The target was a polymerase nucleotidyl transferase domain-containing protein from Spirochaetota: MDAFEKIRYNGIKIDKETITVIARKYGIKELSVFGSSIRDDFNENSDIDFLVVFDSSKEISLFDLLEIEQYFEDKLGRRVDLVEADGLVNPIRKKEILNTKMVLYVA

The starting binder was a nanobody (VHH): EVQLVESGGGLVQAGGSLRLFCAASGFPLRYYKTAWLRQAPGKRREWVALINKHEYIIYADSVKDRFTISRDNAKNTVSLQMNSLKPEDTAIYFCARPESPGSWLWGQGTQVTVSS

Numbering is sequential along each chain and follows no antibody scheme. The target site combined a hydrophobic helical face (Leu62, Leu65, Leu66), a strand with accessible backbone (Val80 to Val83) and an acidic surface that included Asp47, Asp49, Glu69, Asp81 and Glu84. The nanobody met it with all three CDRs and framework residue Trp47.

All structures and outcomes here were computed rather than measured, with each effect judged by comparing how a structure prediction rated the interfaces. Every mutant was made from, and compared with, the best design so far, called the baseline.

## K33V and L50F

Together, K33V and L50F were predicted to be strongly deleterious. In CDR1, Lys33 had formed salt bridges with target Glu69, Glu73 and Asp81 and a hydrogen bond to the Val80 backbone, while Leu50 in CDR2 had rested against target Leu62. The mutant could not be placed reliably. Removing a positive charge from such acidic surroundings was a plausible cause, although the two mutations could not be judged separately.

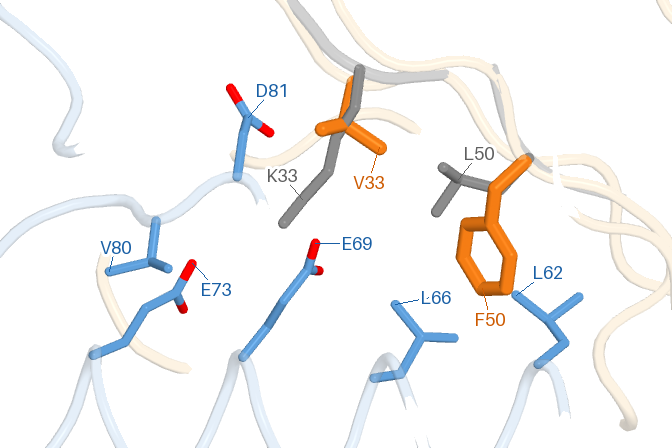
K33V and L50F overlaid on the baseline pose, with old side chains in gray, new ones in orange and target residues, including Leu62, Glu69 and Asp81, in blue. In every panel, a dashed line is a polar contact in that particular model; only those that persist from model to model count as bonds in the text.

## Y31L and E99D

The modelled interface held roughly steady with Y31L and E99D. Tyrosine and leucine at CDR1 position 31 both only grazed target Asp47, and neither acid at CDR3 position 99 had a lasting partner. The mutations were not kept.

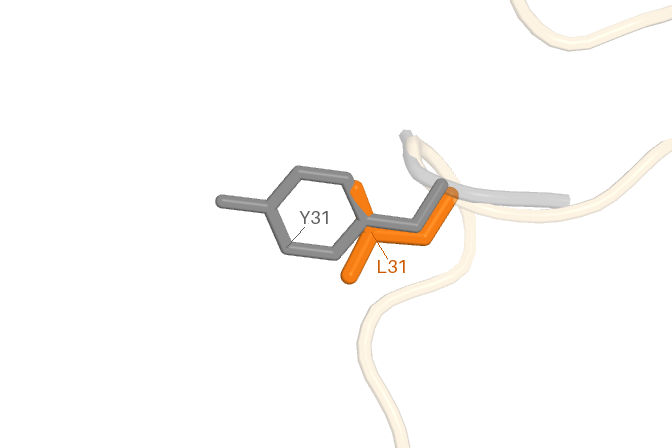
Y31L, with no target residue near enough to draw.

## H54R

With H54R, the modelled interface deteriorated sharply. His54 in CDR2 had nestled against target Phe34, Asp49 and Val83, hydrogen bonding to Asp49. Arginine might seem a natural partner for that aspartate, but the mutant had no dependable pose. The compact ring probably fitted this partly hydrophobic spot better than a long, charged chain.

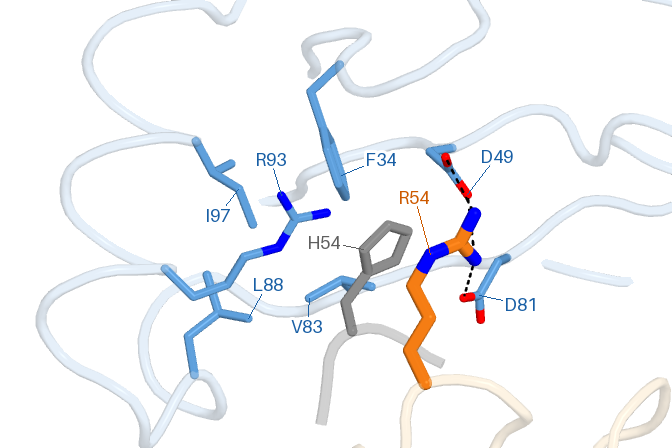
H54R beside target Phe34, Asp49, Val83 and Arg93.

## Y31L alone

On its own, Y31L was predicted to be neutral. Leucine again just brushed target Asp47, as tyrosine had, suggesting that this side chain contributed little. The starting design remained the baseline.

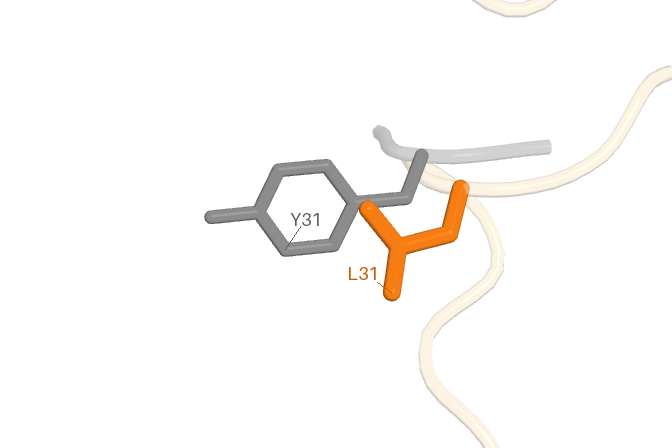
The Y31L side chains in close-up.

## N52Q

N52Q was predicted to be highly deleterious. Asn52 in CDR2 had hydrogen bonded to the backbone of target Leu82, and the glutamine version found no convincing placement. A backbone partner has little freedom to move, so one extra methylene may have pushed the amide out of position.

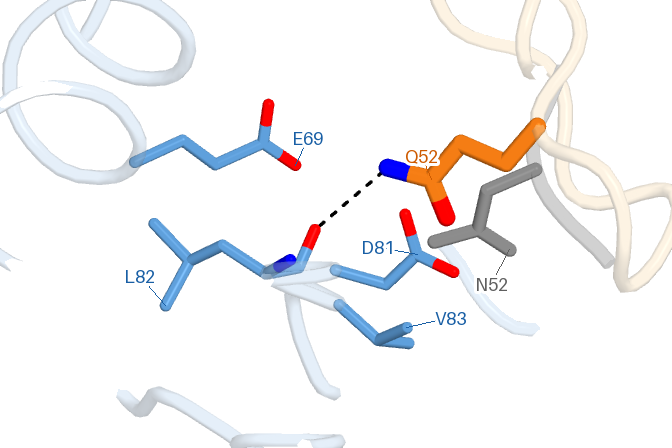
N52Q near target Asp81, Leu82 and Val83.

## Y56R

Y56R made the modelled interface deteriorate severely. In CDR2, Tyr56 had lain against target Leu65, Val83, Glu84 and Gly87 and hydrogen bonded to Glu84. Arginine could in principle pair with that glutamate, but no reliable complex emerged. Charge was apparently no substitute for the ring's packing.

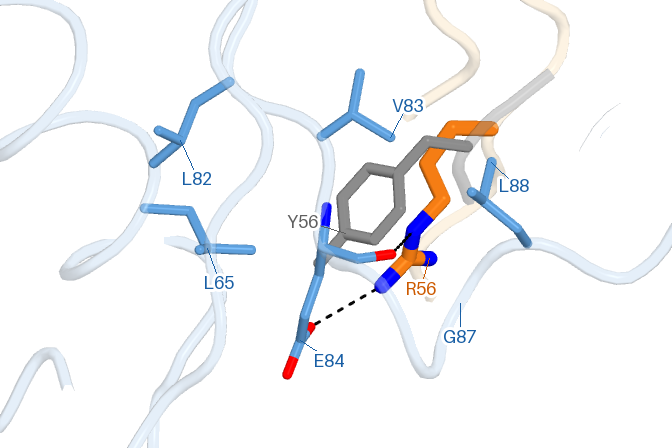
Y56R among target Leu65, Val83, Glu84 and Gly87.

## Y56H

Y56H was also predicted to be strongly deleterious. Histidine still touched target Val83, Glu84 and Gly87 and bonded to the Glu84 backbone, but it no longer reached Leu65. Binder Asn52 lost its bond to target Leu82, and binder Lys33 its salt bridge to Glu73. The smaller, more polar ring seemed to fill the site incompletely and unsettle its neighbours.

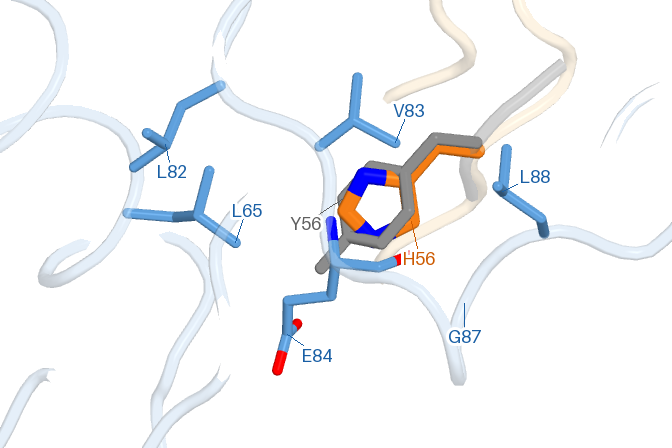
Y56H with target Leu65, Leu82, Val83 and Glu84.

## Y31F and Y32W

The modelled interface improved with Y31F and Y32W, and this CDR1 double mutant became the baseline. Phe31 had no consistent contact where tyrosine had skimmed target Asp47, while Trp32 leaned on target Arg79 as Tyr32 had. Binder Ile58 lost its contact with target Leu65. The broader indole may have offered arginine a better surface, but the contacts showed no clear gain, and neither mutation was tested alone.

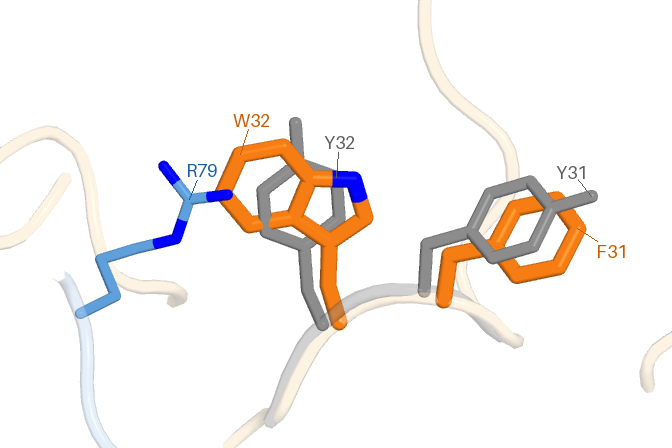
Y31F and Y32W with target Arg79.

## L50V

Against the new baseline, L50V was predicted to be deleterious. Valine preserved the contact with target Leu62, yet binder Ile57 lost both its backbone hydrogen bond to target Gly87 and its packing against Val89. The salt bridge from binder Lys33 to target Glu73 also went. Reaching the helix with a shorter side chain may have shifted CDR2.

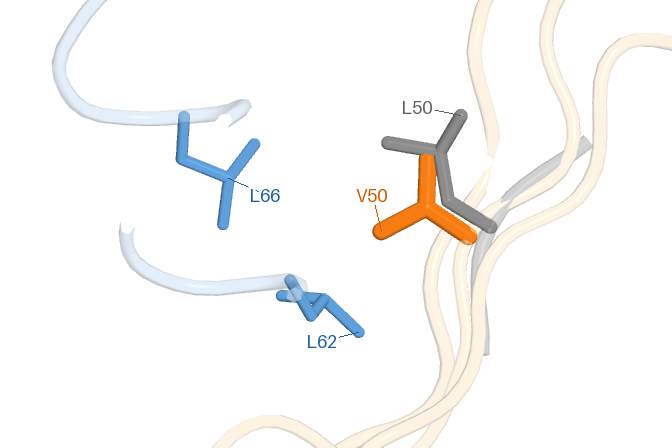
L50V facing target Leu62 and Leu66.

## Y56V

The modelled interface deteriorated greatly with Y56V. Valine touched only target Gly87 and Leu88, giving up tyrosine's contacts with Leu65, Val83 and Glu84. Binder Asn52 lost its bond to target Leu82, and binder Lys33 and Lys53 also shed contacts. New ones, from binder Ile58 to target Leu65 and binder Gly102 to target Glu73, did not compensate. Valine was probably too short to span the site.

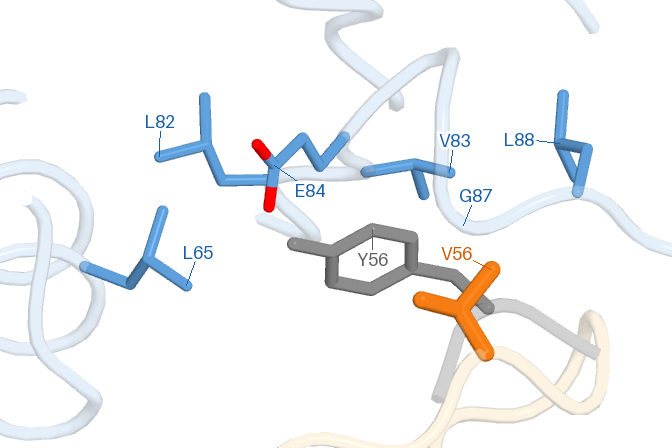
Y56V near target Leu65, Val83, Gly87 and Leu88.

## K53G

K53G was predicted to have a large deleterious effect. Lys53 in CDR2 had packed against target Asp47 and formed salt bridges with Asp47 and Asp49. Glycine replaced none of this, and the adjacent Asn52 lost its bond to target Leu82. Both the missing charge and a more flexible loop could have contributed.

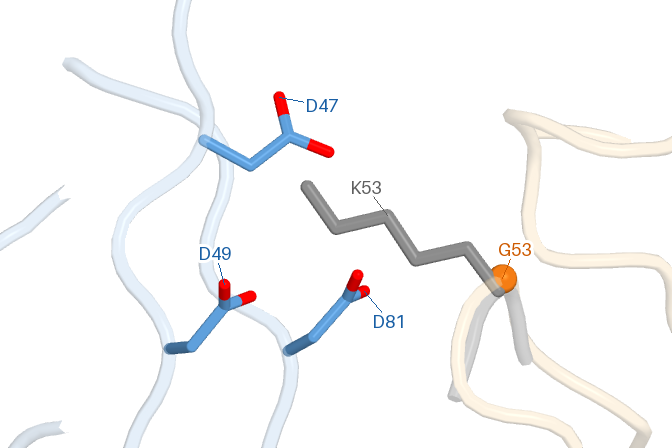
K53G opposite target Asp47, Asp49 and Asp81.

## Y56N

Y56N caused a steep deterioration of the modelled interface. Asparagine contacted target Val83 and Gly87 and hydrogen bonded to the Glu84 and Gly87 backbones, but lacked tyrosine's packing against Leu65 and Glu84. Although binder Ile58 regained target Leu65, binder Lys33, Asn52 and Ile57 lost their links to Glu73, Leu82 and Val89, respectively. Extra hydrogen bonding apparently could not replace a large aromatic surface.

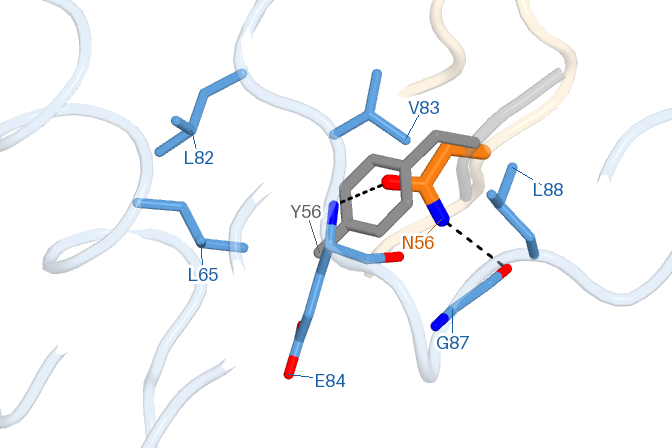
Y56N alongside target Val83, Glu84 and Gly87.

## Y56L and I58W

Combining Y56L with I58W was predicted to be severely deleterious. Leu56 retained only target Val83 and Gly87, while Trp58, also in CDR2, added Leu65 to the existing Leu62 contact. Target Asp81 lost its salt bridge to binder Lys33, binder Lys53 moved its packing from Asp47 to Asp81, and the bond from binder Asn52 to Leu82 disappeared. The result resembled the other Tyr56 replacements, leaving the effect of tryptophan unresolved.

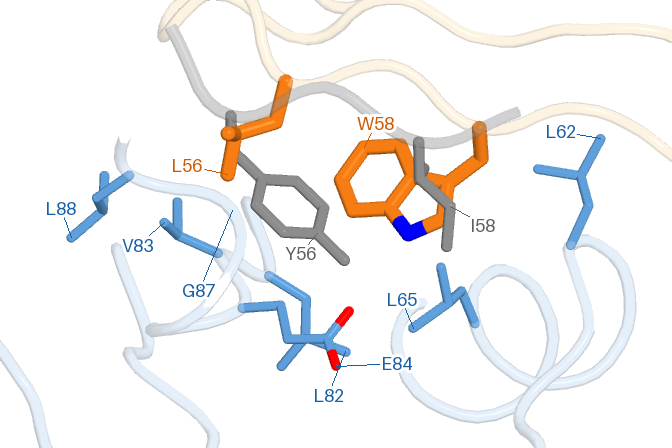
Y56L and I58W with target Leu62, Leu65, Val83 and Gly87.

## Y56P and I57V

With Y56P and I57V, the modelled interface deteriorated drastically. Ile57 in CDR2 had made a backbone-to-backbone hydrogen bond with target Gly87 and rested on Val89. The mutant's position was too uncertain to assign contacts. Proline removed the aromatic ring and may have distorted the adjoining backbone, but the share due to I57V was unknown.

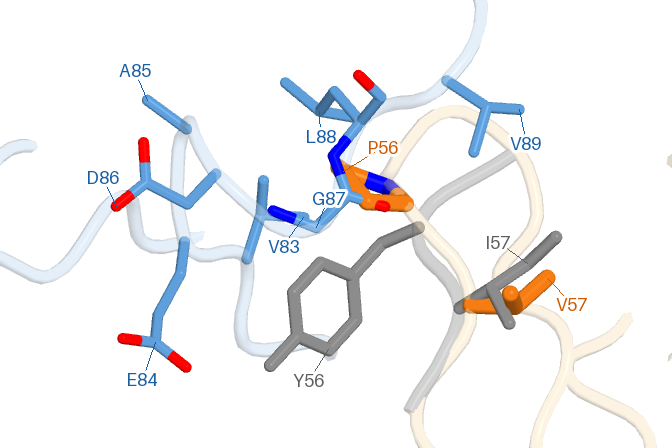
Y56P and I57V overlaid on the baseline pose, near target Glu84, Gly87 and Val89.

## N52E and K53R

The pair N52E and K53R was predicted to be highly deleterious. Asn52 had held the target Leu82 backbone and Lys53 had paired with Asp47 and Asp49, whereas the mutant gave no trustworthy pose. Arginine preserved the charge, so a longer, acidic residue near target Asp81 was the likelier culprit, though neither change was isolated.

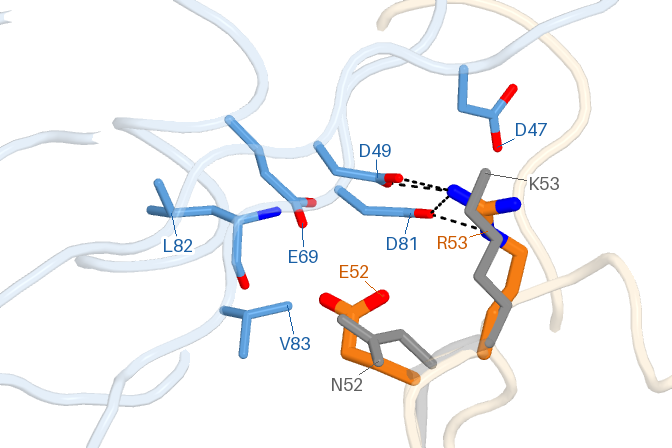
N52E and K53R beside target Asp47, Asp49, Asp81 and Leu82.

## H54R on the Phe31/Trp32 baseline

Repeated on this baseline, H54R again made the modelled interface deteriorate sharply. Here His54 had hydrogen bonded to both target Asp49 and Arg93. Arginine formed a salt bridge with Asp49 and lay against Phe34 and Arg93, but gave up Val83. Binder Ile58 regained target Leu65, while binder Asn52 and Ile57 lost their bonds to the target backbone. Accommodating arginine, close to the like-charged Arg93, probably displaced the loop.

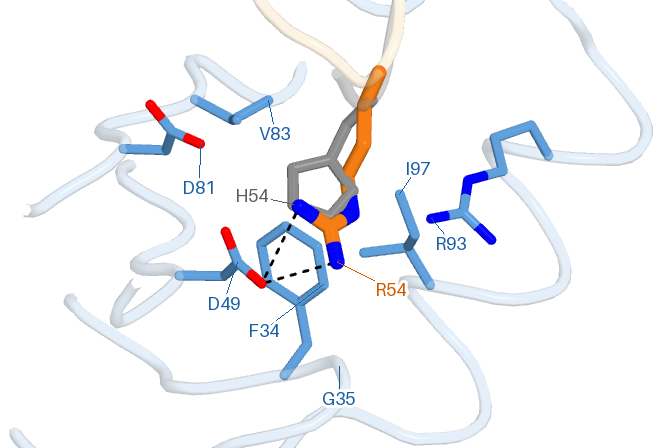
H54R among target Phe34, Asp49, Val83 and Arg93.

## K33R and N52S

K33R with N52S was predicted to be strongly deleterious. Arg33 kept lysine's links to target Glu69, Glu73 and Val80 but not the salt bridge to Asp81. Ser52 only skimmed target Asp81 and Val83, apparently too short to bond to Leu82. The binder's Gly102 backbone gained a hydrogen bond to target Glu73, which did not offset these losses. Either mutation could have been responsible.

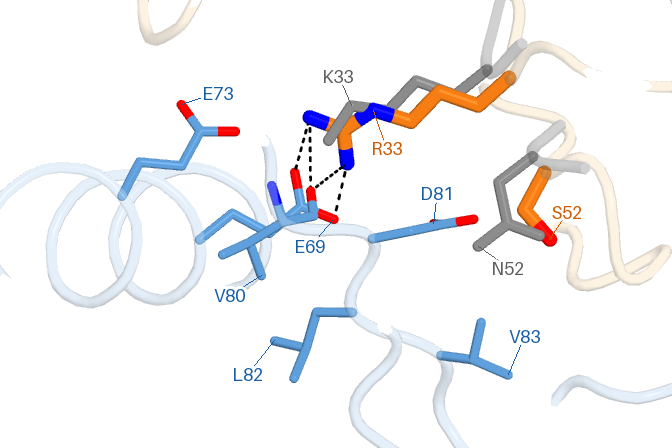
K33R and N52S with target Glu69, Glu73, Asp81 and Leu82.

## G102T

G102T greatly improved the modelled interface and was kept. In CDR3, Gly102 had lightly touched target Gln70 and Glu73, and threonine had no persistent contact at all. Elsewhere, binder Trp47 exchanged target Leu66 for Ser61 and Phe63, while binder Lys33 gained Leu66 and lost its bonds to Glu73 and Val80. Threonine restricts the backbone more than glycine does, so it may have reshaped CDR3 and seated the nanobody better on the helix. Its own contacts did not explain the gain.

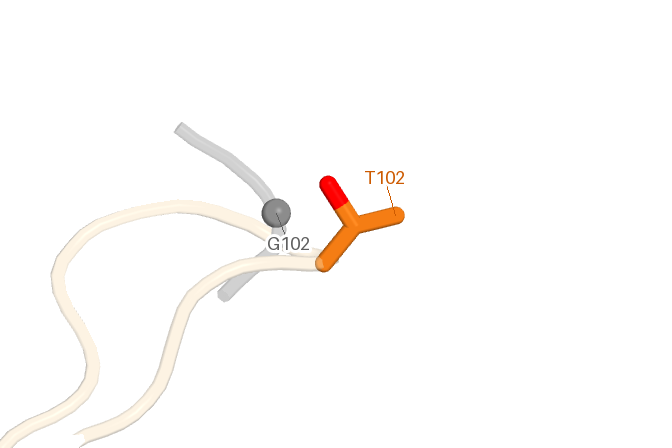
G102T with the two binders superimposed and no target residue near enough to draw.

## The resulting design

The best design carried Y31F, Y32W and G102T, and its confidently modelled interface was much improved over the start: EVQLVESGGGLVQAGGSLRLFCAASGFPLRFWKTAWLRQAPGKRREWVALINKHEYIIYADSVKDRFTISRDNAKNTVSLQMNSLKPEDTAIYFCARPESPTSWLWGQGTQVTVSS

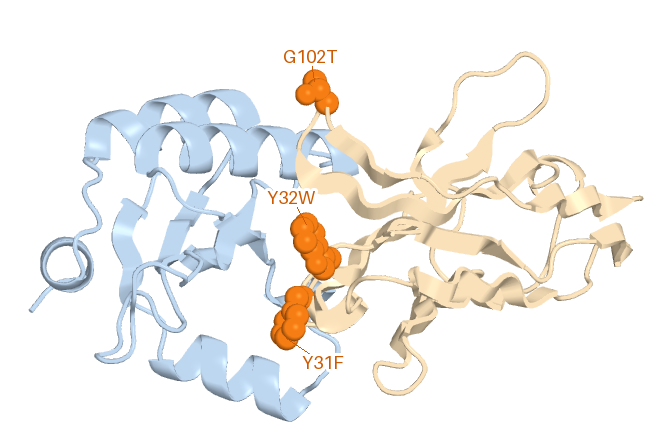
The whole complex, with the target in pale blue, the binder in pale orange and the side chains changed by Y31F, Y32W and G102T as orange spheres.

The predictions favored a closely fitted CDR2. Asn52 supplied a short amide for the target Leu82 backbone, and every mutant that lost this bond fared much worse. His54 set a compact ring against target Phe34, Asp49 and Val83. Tyr56 stretched from target Leu65 to Glu84 with a combination of aromatic bulk and hydrogen bonding that no tested replacement matched, and the Ile57 backbone paired with target Gly87.

Around that core, the preferred design met acids with lysines: binder Lys33 paired with target Glu69 and Asp81, and binder Lys53 with Asp47 and Asp81. The salt bridge to target Glu73 was dispensable. Binder Trp47, Leu50, Ile58, Pro98, Pro101 and Trp104 provided hydrophobic cover for the target helix around Leu62, Phe63, Leu65 and Leu66, although most of these were never mutated.

The predictions argued against shortening binder Leu50, resizing Asn52, stripping the lysines, or putting arginine at 54 or 56 merely because an acid lay nearby. They favored leaving that core intact and adjusting its edges, with phenylalanine and tryptophan together at 31 and 32 and threonine in place of the flexible glycine at 102.